The target is SarS, a putative HTH-type transcriptional regulator from Staphylococcus aureus: MFDQIIKQFNLADQSESQMIPKDSKEFLNLMMYTMYFKNIIKKHLTLSFVEFTILAIITSQNKNIVLLKDLIETIHHKYPQTVRALNNLKKQGYLIKERSTEDERKILIHMNDAQQDHAEQLLAQVNQLLADKNHLHLVFE

The starting design is a 66-residue minibinder: QSLALELVRQSLRMKRAFRENPEFRRQADELKREYPGNPRVVRLADDFIRFFGNDDDDDDDEEESQ

Backbone model:
Amino acid sequence: MFDQIIKQFNLADQSESQMIPKDSKEFLNLMMYTMYFKNIIKKHLTLSFVEFTILAIITSQNKNIVLLKDLIETIHHKYPQTVRALNNLKKQGYLIKERSTEDERKILIHMNDAQQDHAEQLLAQVNQLLADKNHLHLVFE
Amino acid sequence: QSLALELVRQSLRMKRAFRENPEFRRQADELKREYPGNPRVVRLADDFIRFFGNDDDDDDDEEESQ
Repeated sequence: MFDQIIKQFNLADQSESQMIPKDSKEFLNLMMYTMYFKNIIKKHLTLSFVEFTILAIITSQNKNIVLLKDLIETIHHKYPQTVRALNNLKKQGYLIKERSTEDERKILIHMNDAQQDHAEQLLAQVNQLLADKNHLHLVFE
Repeated sequence: QSLALELVRQSLRMKRAFRENPEFRRQADELKREYPGNPRVVRLADDFIRFFGNDDDDDDDEEESQ
């Protein structure tokens, strides 16, 4: 049930765990942090946000196979943008994209051991950059 | 487990919320009116709306290199 794994990213959590802004200050902080996150990814990994999103989702599956159709439903981007981002990741060697031998309509996405390890290191690098307590102030600089 | 993965999850929930709840767009627009003399807040709100809102094009990865 590979589609069940992807659906954990689509789960609408309760408003408390979504951290939905209650006022203007919280909304400003959400915007600042989100844009900072996007800028960190572009600057340090040279990845678009869509590319990093795909990478993070596939990494979280721990080398299990992900169907392209399930990925598309999870990230809610237009199909051409998602496919372009996926192909860029494949070209850079981050993941494997292949057709199923049993059903050529299905496109399978996964990582081998080395790709998984590398992606986990990239996520750890991003975590370190995000842990810098000054990053919210840096968004306006 | 990781903060980066949690932020990705948050971003996906926000994209869904933007489609389903006009209140987020209204709040972002209201912030611009609340801070009209602060061009950084205005640009931030505009970038946020563009990033999540997808108003009239799908212009995400290449046009942001500015």

The binder's first helix lies along target F37, F49, F52 and T53 and reaches H76 and H77. Its second and third helices cover a greasy patch around target F27, L28 and M31. All structures and binding effects here are inferred by computation, and none has been measured.

What do L12A, Q27R and N54E together do to predicted binding? In helix 1, binder L12 touches target F9, T53 and I75. Q27 in helix 2 rests on target F27, and N54 in helix 3 grazes target K78. Predicted binding improves, and this mutant becomes the running best. R27 adds contact with target I20 and hydrogen bonds to the backbone of P21 and K22, while A12 keeps only I75 and E54 has no steady partner. Arginine's reach may help, but the three changes cannot be separated.

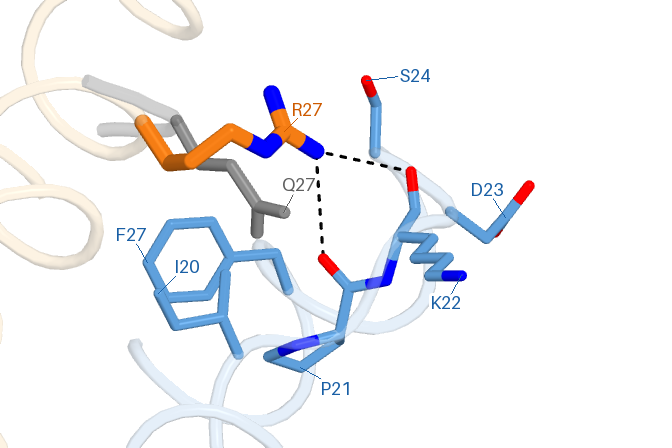
Q27R beside target I20, P21, K22 and F27, with the old side chain gray, the new one orange and the target's residues blue. Each close-up shows one of several predicted models, with close polar atoms joined by dashes; a bond that most other predictions lack is treated as absent in the text.

Does D56E help or hurt? Binder D56, in helix 4, has no steady hold on the target. The prediction is that it does neither. The longer glutamate only brushes target K78 and Q81, probably too lightly to matter, so D56 stays.

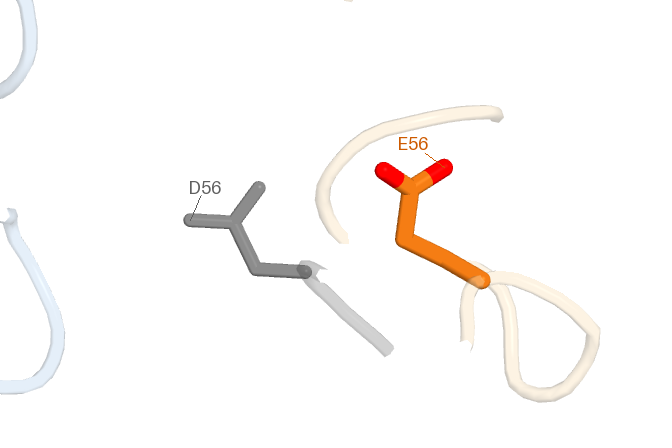
D56E, with the old binder laid onto the new pose and no target residue near enough to draw.

Is modelled binding tighter or looser after V41P? Binder V41 sits in helix 3 against target L28. Predicted binding is far looser, and the mutant is dropped. It yields no trustworthy pose to inspect, but proline lacks the backbone hydrogen a helix needs and may distort this one.

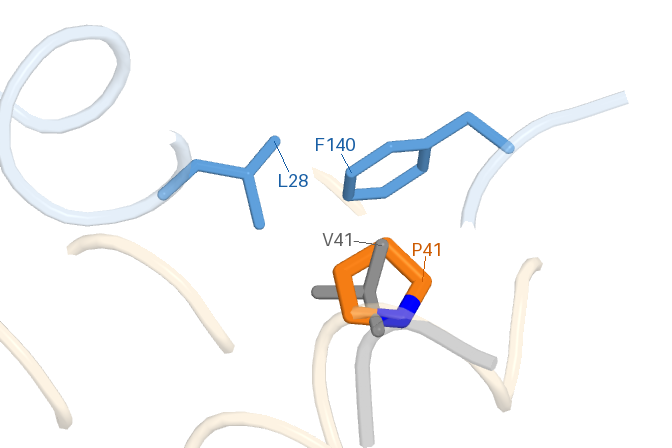
V41P with target L28 and F140.

Would a mutant with E6L and E23L outcompete the running best? Binder E6 in helix 1 grazes target I6, and E23 in helix 2 leans on target I20. Plausibly not, as they are predicted to be evenly matched. Both leucines make only glancing contacts, so they probably bury little greasy surface. Neither is kept.

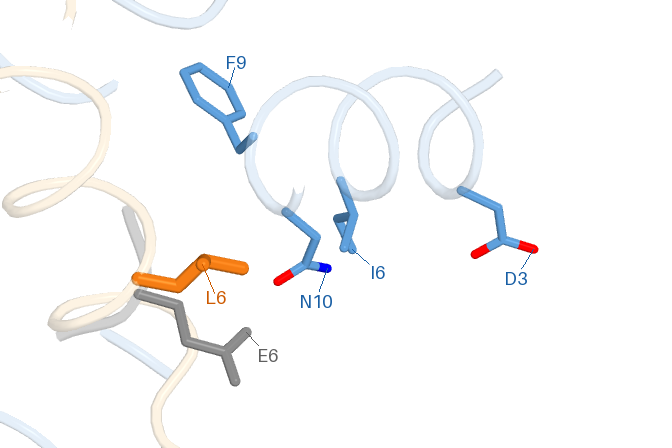
E6L near target I6, F9 and N10.

True or false: N21I is predicted to weaken binding? Binder N21, in the loop after helix 1, skims target E16, S17 and I20. False; the mutant is predicted to bind more tightly and becomes the running best. I21 settles against E16 and I20, although binder R27 loses its contact with I20. A branched hydrocarbon likely suits that target isoleucine better than a polar amide does.

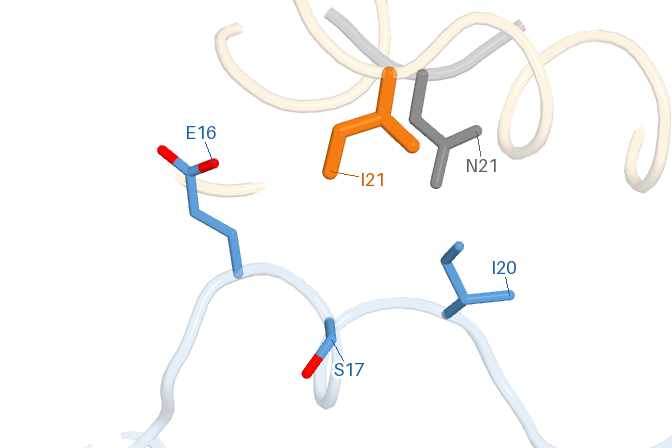
N21I with target E16, S17 and I20.

Would Q10D be expected to raise or lower binding? Binder Q10, in helix 1, touches target L11. Neither; computed binding holds about level. Aspartate touches target I6 instead, apparently trading one modest contact for another, and Q10 stays.

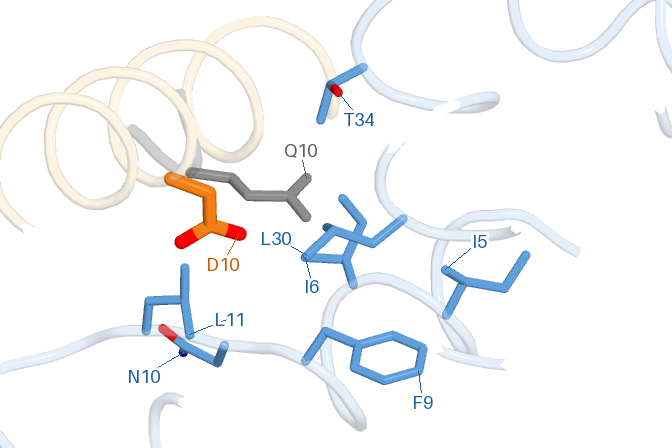
Q10D among target I6, N10, L11 and L30.

How does computed binding respond to A12V, F24L and F52R? Binder A12 touches target I75, F24 in helix 2 nestles among target I20, F27 and L30, and binder F52 in helix 3 meets target T34. Predicted binding is badly impaired, so all three are discarded. No reliable pose emerges. Removing two aromatic rings and bringing a charge to a packed surface could be costly, though no single change can be blamed.

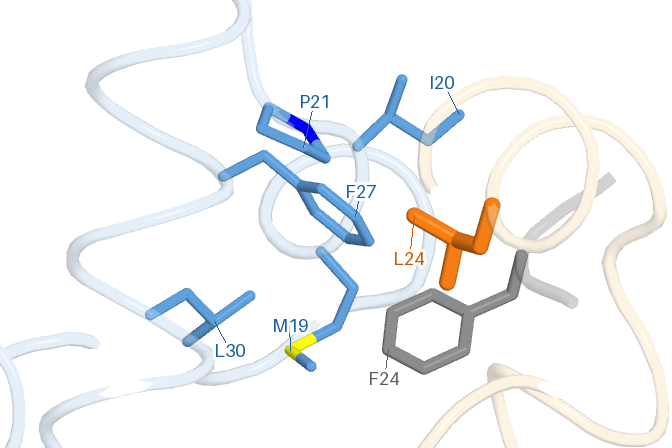
F24L with target M19, I20, F27 and L30.

Is R9H a help or a hindrance? Binder R9, in helix 1, now only brushes target I57 and S60. The change is predicted to help greatly, giving a new running best. H9 itself just grazes I57, while binder Q10 gains contact with target L30 and binder F48 with target F27. Shedding a long, charged side chain may let the binder seat better, but the contacts don't explain so large a gain.

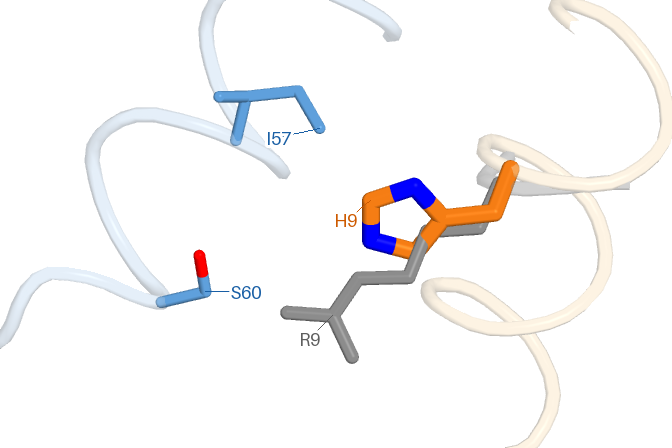
R9H with target I57 and S60.

Does R19Q tighten or loosen modelled binding? Binder R19, at the end of helix 1, lies against target H76 and hydrogen bonds to it. Binding is predicted to be much looser, and R19 stays. Glutamine makes a hydrogen bond to the H76 backbone but loses the packing. Arginine's length and flat tip probably let it do both jobs.

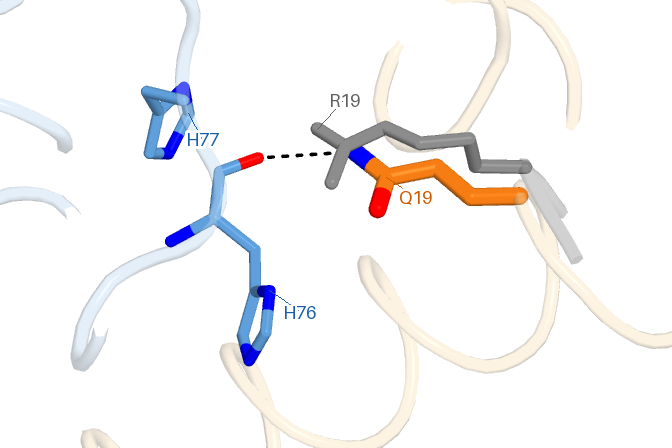
R19Q with target H76 and H77.

Could a mutant with A28L, Y35W and R40W beat the running best? Binder A28 in helix 2 touches target F27, Y35 in the next loop touches target L28, and R40 in helix 3 touches target F140. No, it is predicted to lose by a wide margin and is set aside. The new leucine adds target M31, W35 has no steady partner, and W40 shifts to target M32. Binder F48 and D55 also lose contacts, with target F27 and K78 respectively. The combined bulk may disturb a close fit.

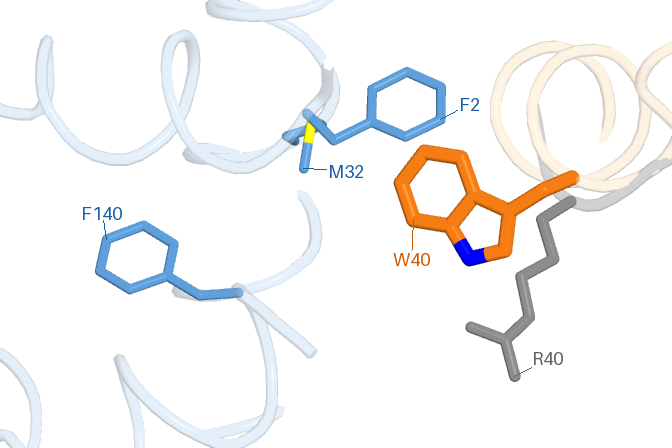
R40W with target F2, M32 and F140.

True or false: the mutant with M14I and D55G is predicted to bind less tightly than the running best? Binder M14 in helix 1 rests on target L30. D55, in the loop after helix 3, forms a salt bridge with target K78 and a backbone hydrogen bond to Q81. False; predicted binding is tighter, and both changes carry forward. I14 touches target T34 as well as L30, G55 gives up the salt bridge and hydrogen bond, and binder K15 gains a hydrogen bond to target H77. Better packing or a freer loop could be responsible, and the salt bridge appears dispensable.

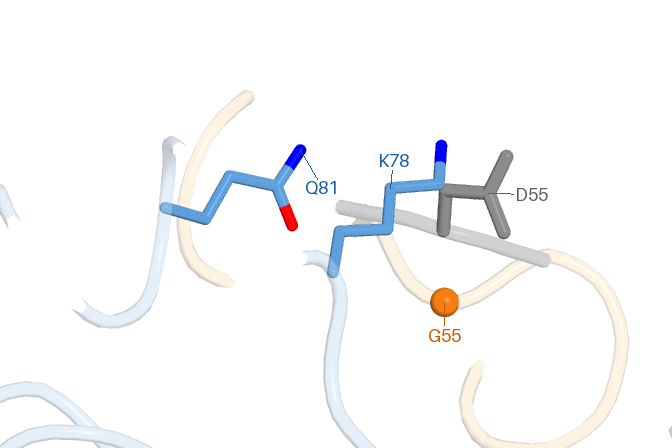
D55G with target K78 and Q81.

Should L7M raise or lower predicted binding? Binder L7, in helix 1, sits against target Y33, F37 and L130. Most likely neither, as the prediction hardly moves. Methionine keeps F37 and swaps the others for target F2, I6 and T34. This spot seems to accept either hydrophobic side chain, and L7 stays.

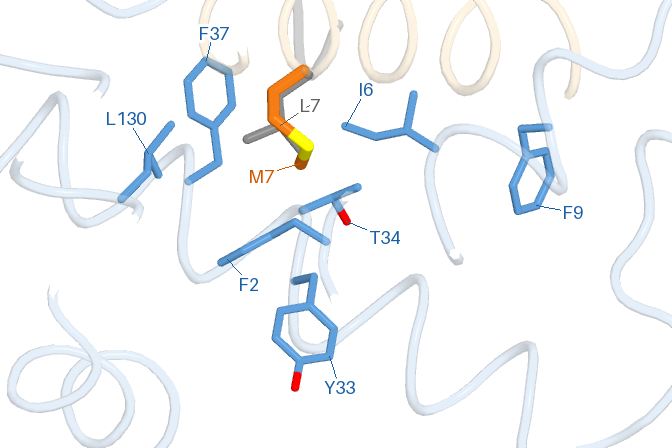
L7M among target F2, I6, Y33, T34, F37 and L130.

What is the effect of E62S and S65F? Both positions lie in the binder's tail, with no lasting target contact. Predicted binding is essentially unchanged. The new residues find no partner either, and even phenylalanine presumably offers little with nothing to lie against. Neither is kept.

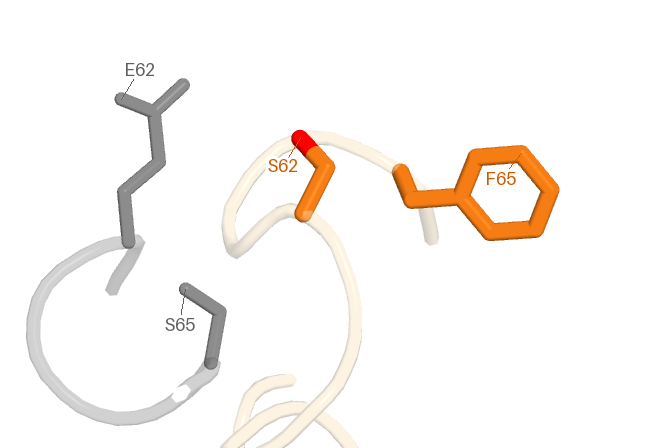
E62S and S65F, with the old binder laid onto the new pose and no target residue near enough to draw.

Does E6M hurt or help? Binder E6 now just skims target F9. Neither, according to the prediction, so E6 stays. Methionine does settle on target I6, but like the earlier leucine it brings no clear gain, suggesting that this position is peripheral.

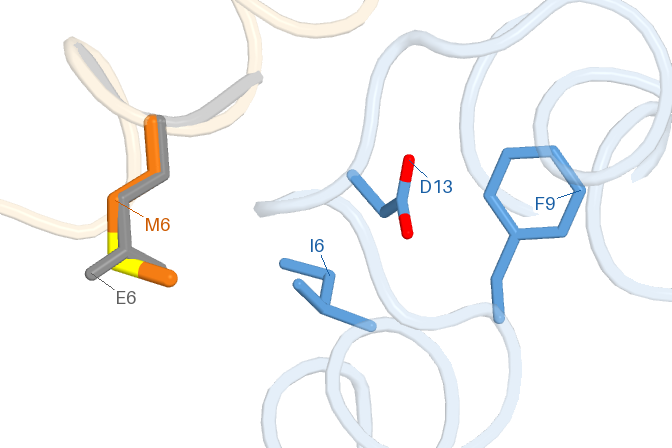
E6M with target I6, F9 and D13.

Is computed binding tighter or looser after E34S? Binder E34, in helix 2, hydrogen bonds to target S24. Neither, really; modelled binding is about the same. Serine makes a bond to the same partner, so a hydrogen bond may be all this spot asks for. E34 is retained.

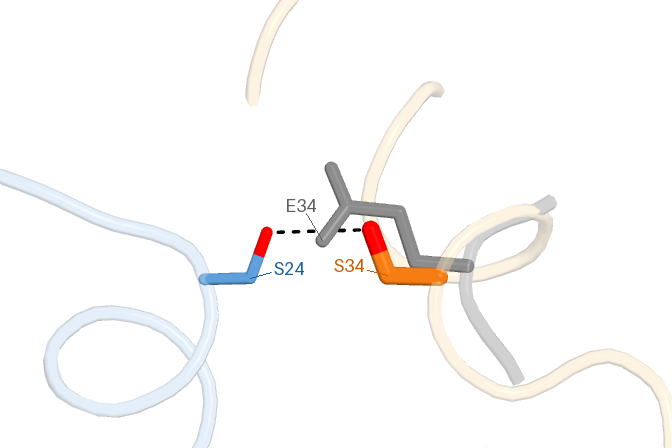
E34S with target S24.

Would K15R outcompete the running best? Binder K15, in helix 1, lies on target H76 and hydrogen bonds to H77. Plausibly not; the two look evenly matched in the prediction. Arginine keeps both interactions, adding packing on H77 and a hydrogen bond to the backbone of target I75. Binder L7 and F24 lose contact with target Y33 and L30 respectively, which may offset the gains. K15 stays.

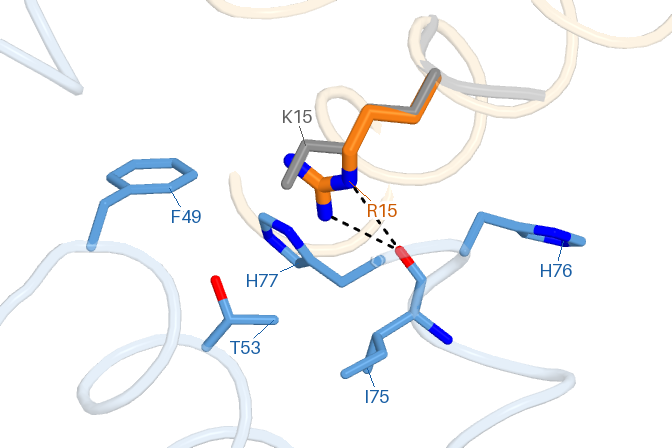
K15R with target I75, H76 and H77.

True or false: pairing K15R with F51H is expected to weaken binding? Binder K15 meets the same two histidines, and F51 in helix 3 lies against target K38 and F49. False; predicted binding is roughly equal, and the pair is not adopted. R15 behaves as before, and H51 keeps both of phenylalanine's partners. Since K15R alone is neutral, either flat ring seems to serve at position 51.

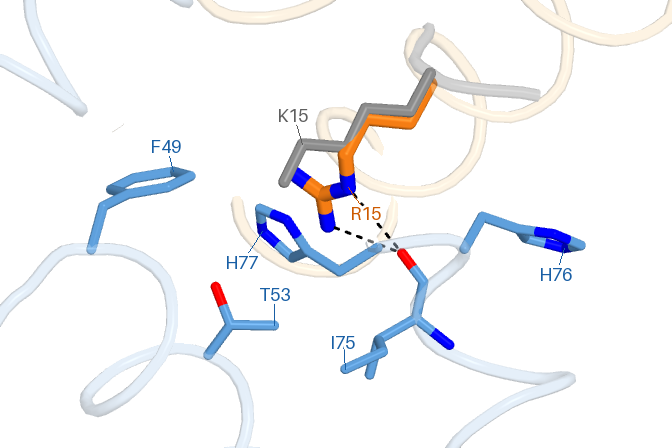
K15R in the mutant that also carries F51H, with target I75, H76 and H77.

Is D61V expected to raise or lower binding? Binder D61, in the tail, grazes target K42. Neither; the change is predicted to leave binding about where it is. Valine has no steady contact, and the original touch is probably too faint to be missed. D61 stays.

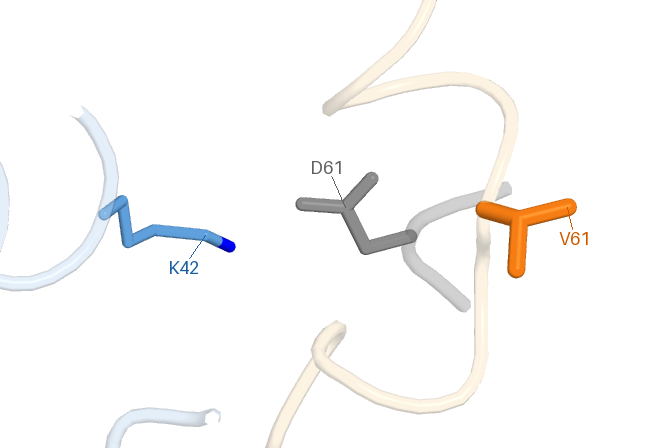
D61V with target K42.

The best design overall carries R9H, L12A, M14I, N21I, Q27R, N54E and D55G, and is predicted to bind far better than the start: QSLALELVHQSARIKRAFREIPEFRRRADELKREYPGNPRVVRLADDFIRFFGEGDDDDDDEEESQ

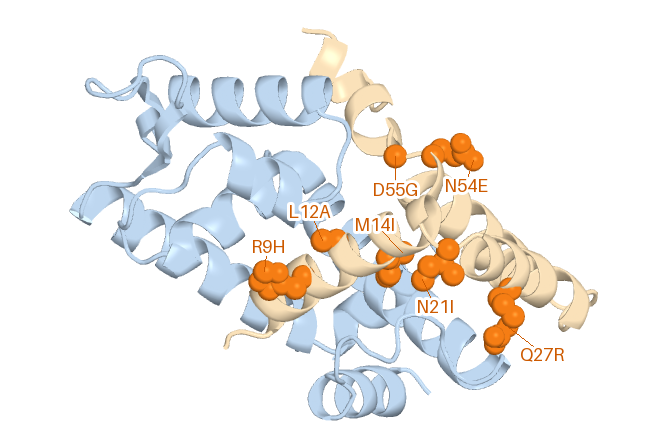
The whole final complex, with the target pale blue, the binder pale orange and side chains that differ from the start as orange spheres.

So what does SarS want from a binder? The predictions favor two well-fitted hydrophobic surfaces. In helix 1, binder L3, A4, L5, L7, V8 and I14 cover target L30, Y33, F37, F52, A56, V126 and L130. Binder F24, A28, L31, V41, L44, F48 and F52 cover the patch around target F27, L28, M31 and M35, and binder I21 extends it to target I20.

Around these surfaces, the predictions favor arginine at binder position 19 for target H76, and histidine over arginine at 9. They accept lysine or arginine at 15, glutamate or serine at 34, and phenylalanine or histidine at 51. Binder A12, R27, E54, I14 and G55 arrive in successful combinations, so their individual worth is unknown.

The predictions argue against proline at 41, glutamine at 19, adding bulk at 28, 35 and 40 together, and changing binder A12, F24 and F52 together to valine, leucine and arginine. Changes at position 6 and along the acidic tail make little computed difference.